# Designing a nanobody against a clostridial DUF3343 protein

The target was a DUF3343 domain-containing protein from Clostridia, possibly a single domain of it. The binding site combined a helical surface with neighbouring strands and loops.

Target sequence: MIQKIPRYLLTFHSTSGAIAVERFCKKHKIPGRLIPVPREISASCGLSWAVEAEQEKCLTQVELEFEDEIEGKWLLDI

Starting nanobody: EVQLVESGGGLVQPGGSLRLSCAASGRKWVSFDRGWFRQAPGQEREFVALITAIKGRTDYSDSAKGRFTISRDNAKNTVYLQMNSLKPEDTGVYFCAARRLRRDDYLYWGQGTQVTVSS

The two are predicted to dock like this:
Amino acid sequence: MIQKIPRYLLTFHSTSGAIAVERFCKKHKIPGRLIPVPREISASCGLSWAVEAEQEKCLTQVELEFEDEIEGKWLLDI
Amino acid sequence: EVQLVESGGGLVQPGGSLRLSCAASGRKWVSFDRGWFRQAPGQEREFVALITAIKGRTDYSDSAKGRFTISRDNAKNTVYLQMNSLKPEDTGVYFCAARRLRRDDYLYWGQGTQVTVSS
Repeated sequence: MIQKIPRYLLTFHSTSGAIAVERFCKKHKIPGRLIPVPREISASCGLSWAVEAEQEKCLTQVELEFEDEIEGKWLLDI
Repeated sequence: EVQLVESGGGLVQPGGSLRLSCAASGRKWVSFDRGWFRQAPGQEREFVALITAIKGRTDYSDSAKGRFTISRDNAKNTVYLQMNSLKPEDTGVYFCAARRLRRDDYLYWGQGTQVTVSS
């Protein structure tokens, strides 16, 4: 059984933005991972950056650094 | 799904002030840019002001600059439009709208609040 838990997702204007965020987070050891955009979300590209909801504060640096690449921020149980 | 509810409209004398509020609610979409638009009878809806979600950058129409101020209260998920030095030409229905970050297409709109500036 797949457990769904609350997660914050960042969606992006383009795939290059999503990949840049992944590279940045790996370099800076920021929690999260790329996942396909869930069906519930309409987004310009098919990749999203996901973190568990309790780790939302880890997204602050990412949001500020990648303001121009981020299209939306979502809270879903996935 | 985001619901936007405007409040704070009313009747005011020229030179007066009003503060409009736009409360947002919804379950999934938690970060979005918000703007104010207005529409006078027989006219197209026109841009008034914008505040961005992440850095809080603001933009104003020429008619709003210097008189109106857009601001946000993140704790209440509410955006405000402080309108000072109101003129009869500011009369109209004011709409709050939400867009994806850094996109010019507004996906969700409130029902609007009437602002009337007259003696």

Residues are numbered sequentially along each chain, without an antibody scheme. The nanobody's CDR1 made backbone hydrogen bonds with target strand residues K73 and L75, CDR2 lay against the target helix at E63, L64 and E67, and CDR3 gathered around target E71. All structures and outcomes here were computed, and none was tested by experiment. Each round was built on and compared with the baseline, the best design so far.

Round 1. I54M/K55L changed two CDR2 residues: I54 had rested against target E63, L64 and E67, while K55 had touched L64 and formed a salt bridge with E67. Relative to the baseline, the pair made the predicted interaction much weaker. No reliable pose emerged. Losing the charge pair may have contributed, but the two substitutions could not be separated.

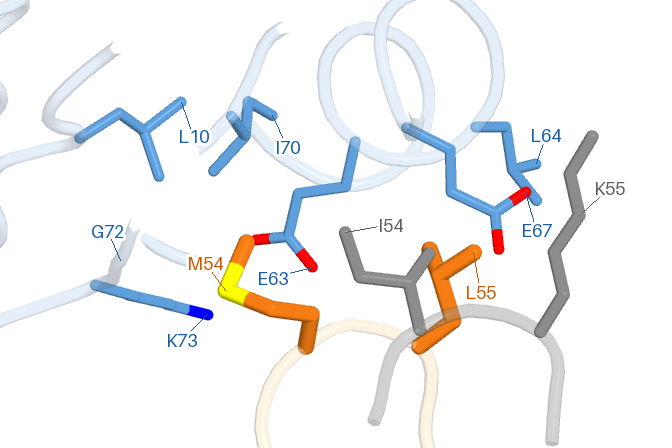
I54M/K55L near target E63, L64 and E67, with old side chains gray, new ones orange and target residues blue. These views use one predicted model apiece and draw its polar contacts as dashes; the discussion ignores those that don't recur across predictions.

Round 2. I54K/R57W replaced the same isoleucine along with binder R57, another salt-bridge partner of target E67. The variant behaved in the model as a severely compromised binder and could not be placed with confidence. A charge at a packing position, a bulky ring in place of a salt bridge, or both might have been responsible.

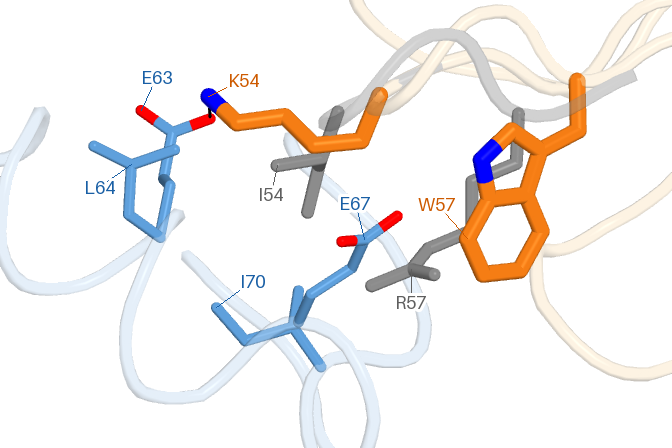
I54K/R57W beside target E63, L64, E67 and I70.

Round 3. R103V removed a CDR3 arginine that had touched target H13, hydrogen-bonded to S44 and paired with E71. This variant's predicted binding was stronger than the baseline's, and it became the new baseline. Valine only grazed H13 and E71, while binder R102 gained packing against target E67 and D68. The shorter side chain perhaps let the loop settle better, since its own contacts did not explain the gain.

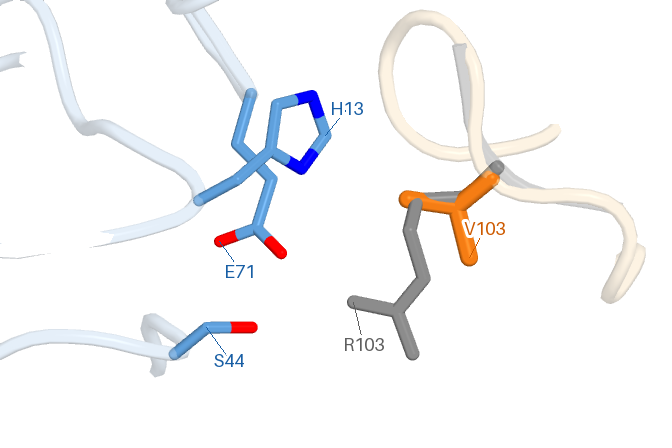
R103V with target H13, S44 and E71.

Round 4. R100Y/R102G replaced two more CDR3 arginines. R100 had lain against target E71 in a salt bridge, and R102 had touched target E67 and paired with D68. By the prediction, the combination greatly impaired binding. It left no trustworthy pose, possibly because it took two positive charges away from an acidic surface.

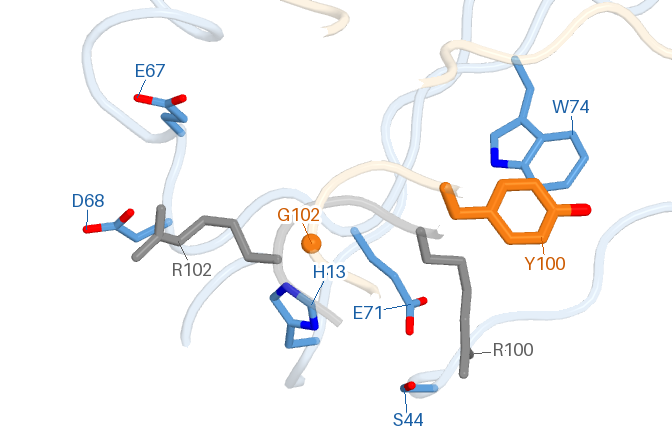
R100Y/R102G near target E67, D68, E71 and W74.

Round 5. R100M changed only the binder arginine paired with target E71. Introducing it gave much looser predicted binding, with no dependable structure to inspect. Methionine is long and flexible like arginine but neutral, which suggested that reach alone was insufficient here.

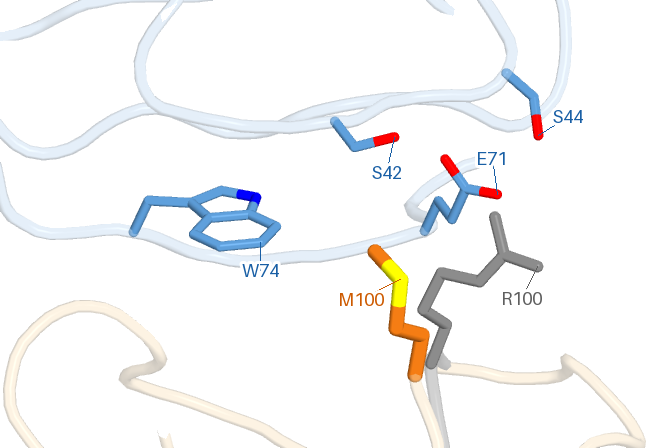
R100M with target S42, S44, E71 and W74.

Round 6. S31N enlarged a CDR1 serine that had sat against target K73 and shared a backbone hydrogen bond with it. The computed verdict was that it strongly destabilized binding. The new contacts were uncertain, but the larger amide may have fitted poorly where the two backbones met.

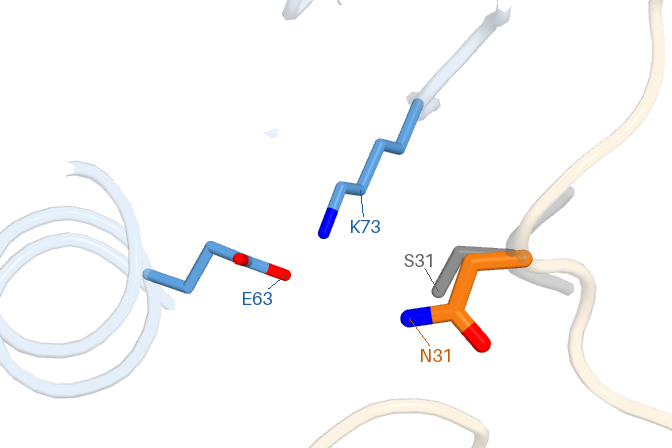
S31N beside target E63 and K73.

Round 7. K28S/W29F shrank two CDR1 residues. K28 had touched target L76 and bonded backbone to backbone with L75, and W29 had leaned on target W74. Compared with the baseline, the modelled interaction was far weaker. S28 merely brushed target K73 through L76, and F29 held no lasting contact. Binder V30 also lost its backbone bond to target K73, while binder K55 and L101 lost packing against target L64 and G72, respectively. A looser CDR1 seemed to have unsettled all three loops.

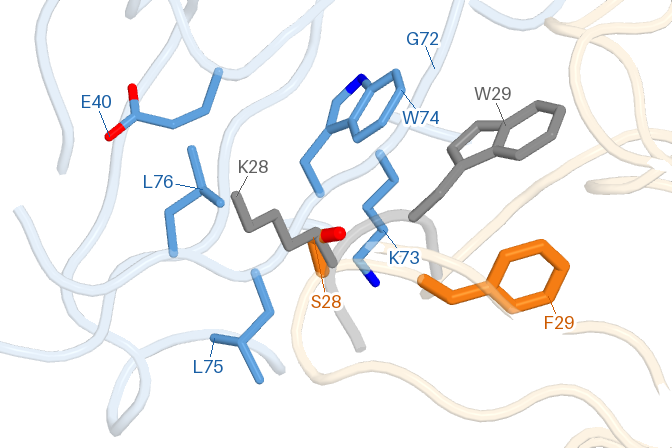
K28S/W29F along target K73, W74, L75 and L76.

Round 8. R100F put an aromatic ring in place of the binder's salt-bridge partner for target E71. The variant was predicted to be a much poorer binder, and its placement was unresolved. Like methionine, phenylalanine offers nonpolar surface, which apparently could not replace a positive charge beside a carboxylate.

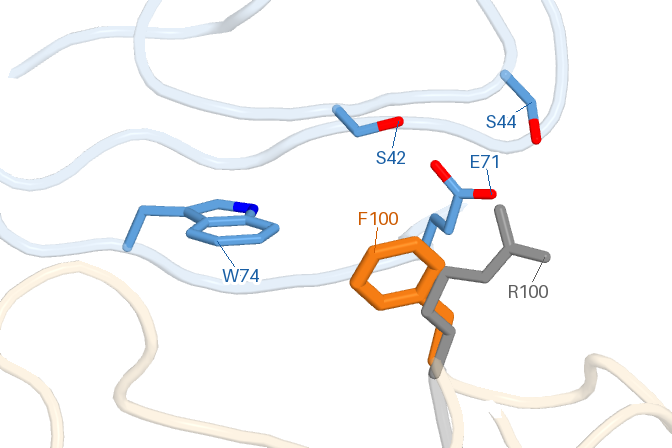
R100F near target S42, S44, E71 and W74.

Round 9. R27S/R100N altered CDR1's R27, which had no persistent target contact, and again the arginine facing target E71. This variant's computed binding fell far below the baseline's, without a credible pose. Polar but neutral asparagine fitted the idea that binder position 100 needed charge, although R27S may also have mattered.

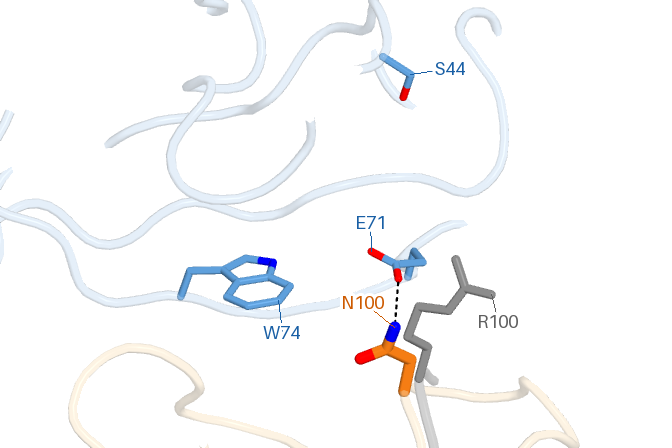
R100N with target S44, E71 and W74.

Round 10. R27P changed binder R27 alone, a residue with no regular partner on the target. The substitution probably impaired binding severely, according to the model. No pose was reliable, and direct contacts offered no explanation. Proline might have distorted the adjoining CDR1 backbone, or the lost charge might have mattered at a distance.

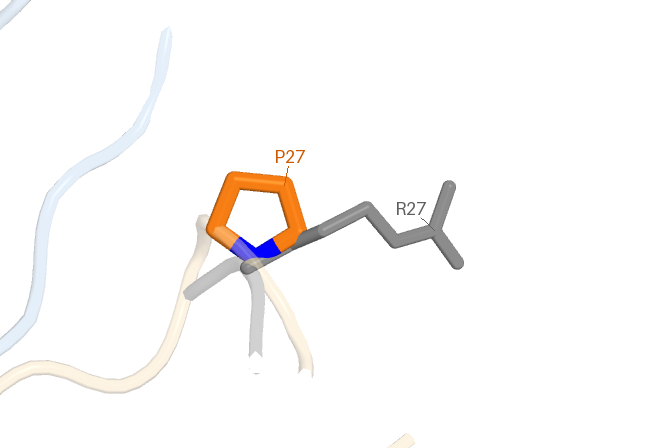
R27P, with no target residue close enough to be drawn.

Round 11. S31A removed the hydroxyl from the binder serine lying against target K73. With alanine introduced, predicted binding became much looser. A31 scarcely reached K73 and lacked the backbone hydrogen bond, although binder V30 picked up contact with target L75. Together with S31N, this suggested that serine's small, polar side chain helped position the backbone.

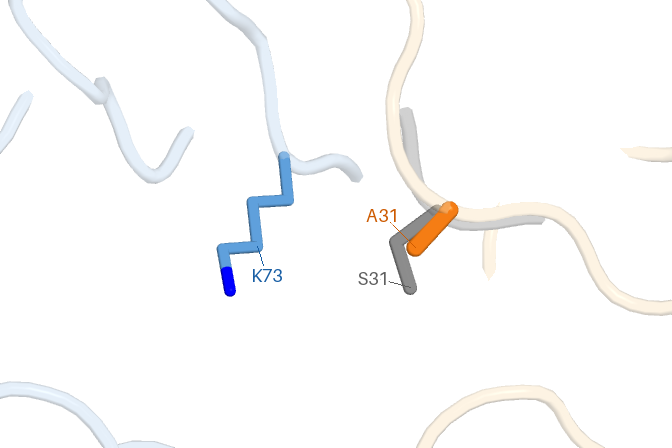
S31A beside target K73.

Round 12. K55R/R102G changed CDR2 and CDR3 together. K55 had packed against and hydrogen-bonded with target L64 and E67, besides its E67 salt bridge, and R102 had touched E67 and paired with D68. The pair was computed to stabilize binding and joined R103V in the baseline. R55 kept the lysine's interactions, while G102 had no consistent target contact. Arginine's broader charged group or glycine's flexibility could have helped, but the contacts did not explain the gain. In hindsight, R100Y looked the likelier cause in round 4.

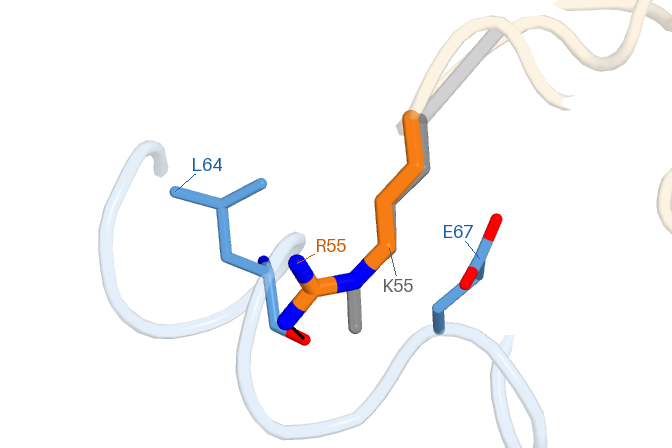
K55R with target L64 and E67.

Round 13. K28L/I54A replaced the binder lysine beside target L75 and L76 and trimmed the isoleucine that by now touched target E63, L64, E67 and I70. Against this baseline, the pair made the predicted interaction far weaker. No convincing pose was found. Alanine may have left a gap against the helix, though K28L could equally have been responsible.

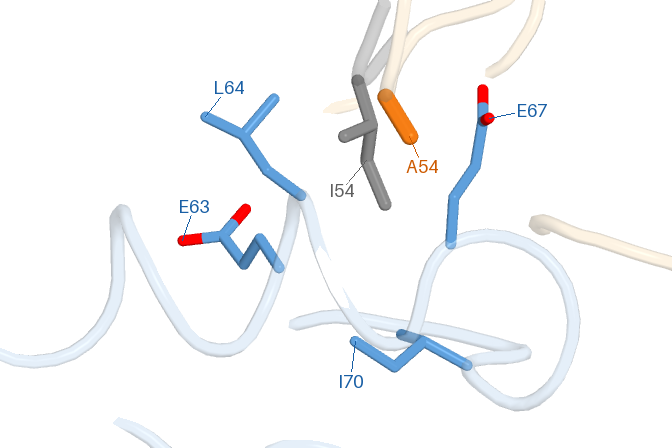
I54A laid onto the earlier design's pose, near target E63, L64, E67 and I70.

Round 14. L101I exchanged a CDR3 leucine that had packed against target I70, E71 and G72 while its backbone hydrogen-bonded to H13 and E71. The variant behaved as an improved binder in the prediction and was carried forward. I101 kept both hydrogen bonds and the packing with I70 and E71, but not G72, and binder R55 lost its backbone bond to target E67. With no contact gained, one possibility was that isoleucine's branching near the backbone favored a strand-like shape.

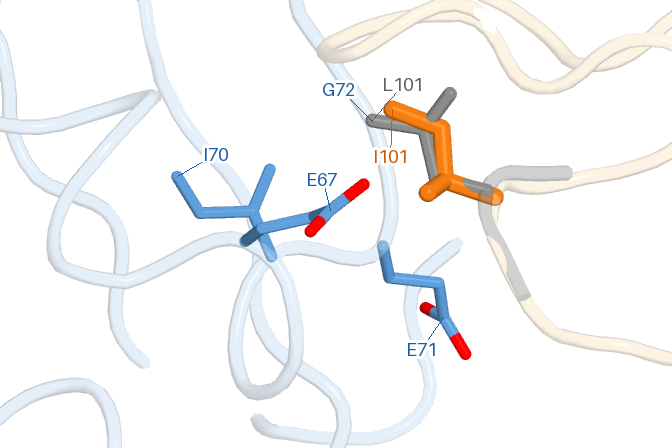
L101I among target E67, I70, E71 and G72.

Round 15. S31P/I54V altered the binder serine bonded to target K73 and shortened the isoleucine against the target helix and I70. This variant's modelled binding was much weaker than the baseline's, and its contacts could not be assigned. Proline restricts the backbone and lacks an amide hydrogen, so it may have disrupted pairing with K73. Valine's share remained unknown.

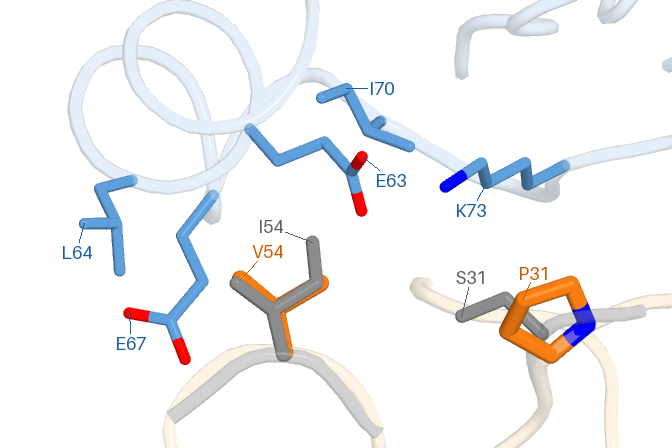
S31P/I54V laid onto the earlier design's pose, with target E63, L64, E67, I70 and K73.

Round 16. I101Y/V103I enlarged two CDR3 residues: I101 had engaged target H13, I70 and E71, whereas V103 had only skimmed H13 and E71. The combination was expected to impair binding greatly, and it yielded no reliable complex. The added bulk perhaps pushed the loop off the target strand, but neither substitution was tried alone.

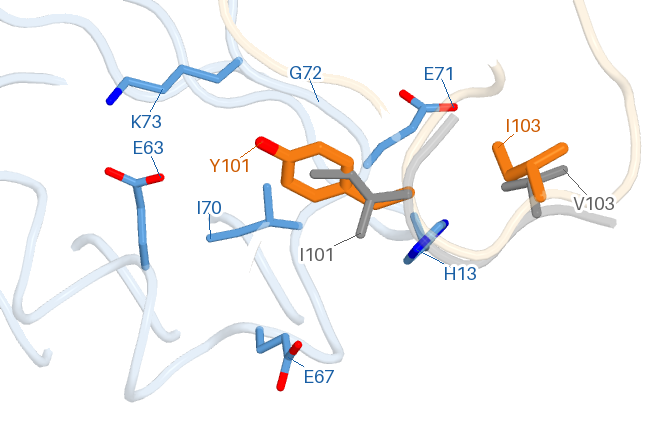
I101Y/V103I near target H13, I70, E71 and G72.

Round 17. W29I replaced the binder tryptophan resting on target W74. Introducing it led to far looser predicted binding, so the baseline stood. I29 still touched W74 and binder V30 gained contact with target L75, but binder S31 no longer packed against target K73. Tryptophan's broad ring may have seated CDR1 in a way that smaller side chains could not, consistent with round 7.

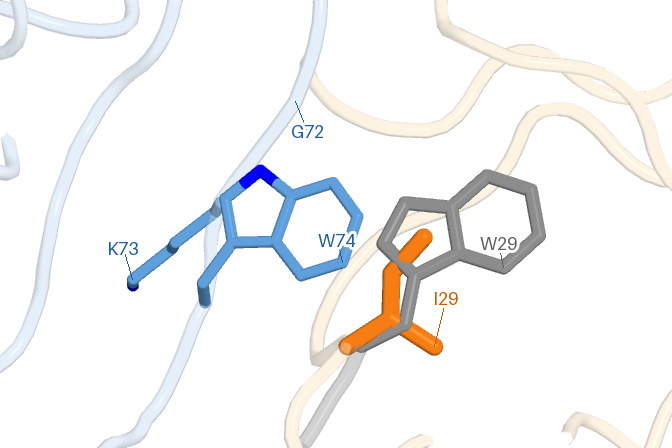
W29I beside target G72, K73 and W74.

The best design was that of round 14, carrying K55R/L101I/R102G/R103V. It was predicted to bind far better than the starting nanobody, with a confidently modelled interface.

Final nanobody: EVQLVESGGGLVQPGGSLRLSCAASGRKWVSFDRGWFRQAPGQEREFVALITAIRGRTDYSDSAKGRFTISRDNAKNTVYLQMNSLKPEDTGVYFCAARRIGVDDYLYWGQGTQVTVSS

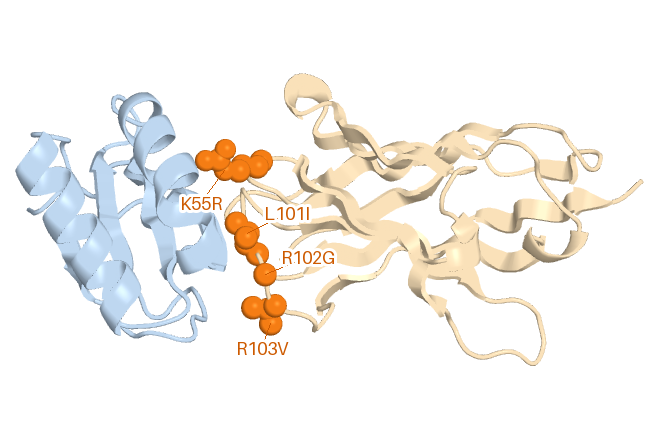
The final complex, with the target pale blue, the binder pale orange and side chains that differ from the start as orange spheres.

## What this target wants from a binder

The predictions favored backbone pairing with the target strand, supported by close-fitting side chains. In CDR1, K28, V30 and S31 supplied the backbone bonds, V30 packed against target Y8, K73 and W74, and the preferred residues were a large aromatic tryptophan at 29 and a small polar serine at 31. In CDR3, branched, nonpolar I101 paired with target E71, while CDR2's I54 covered the target helix and I70.

They also favored positive charge at particular places: binder R55 and R57 facing target E67, and binder R100 facing target E71. The evidence was firmest for R100, since positions 28, 54, 55 and 57 were changed only in pairs and V30 was never varied. Charge was dispensable at binder positions 102 and 103, where glycine and valine served.

The predictions argued against neutral residues at binder position 100, replacing S31, shrinking W29 and putting proline at 27. Less certainly, they also disfavored replacing K28 or I54, removing CDR2's positive charges, or placing a bulky ring at 101.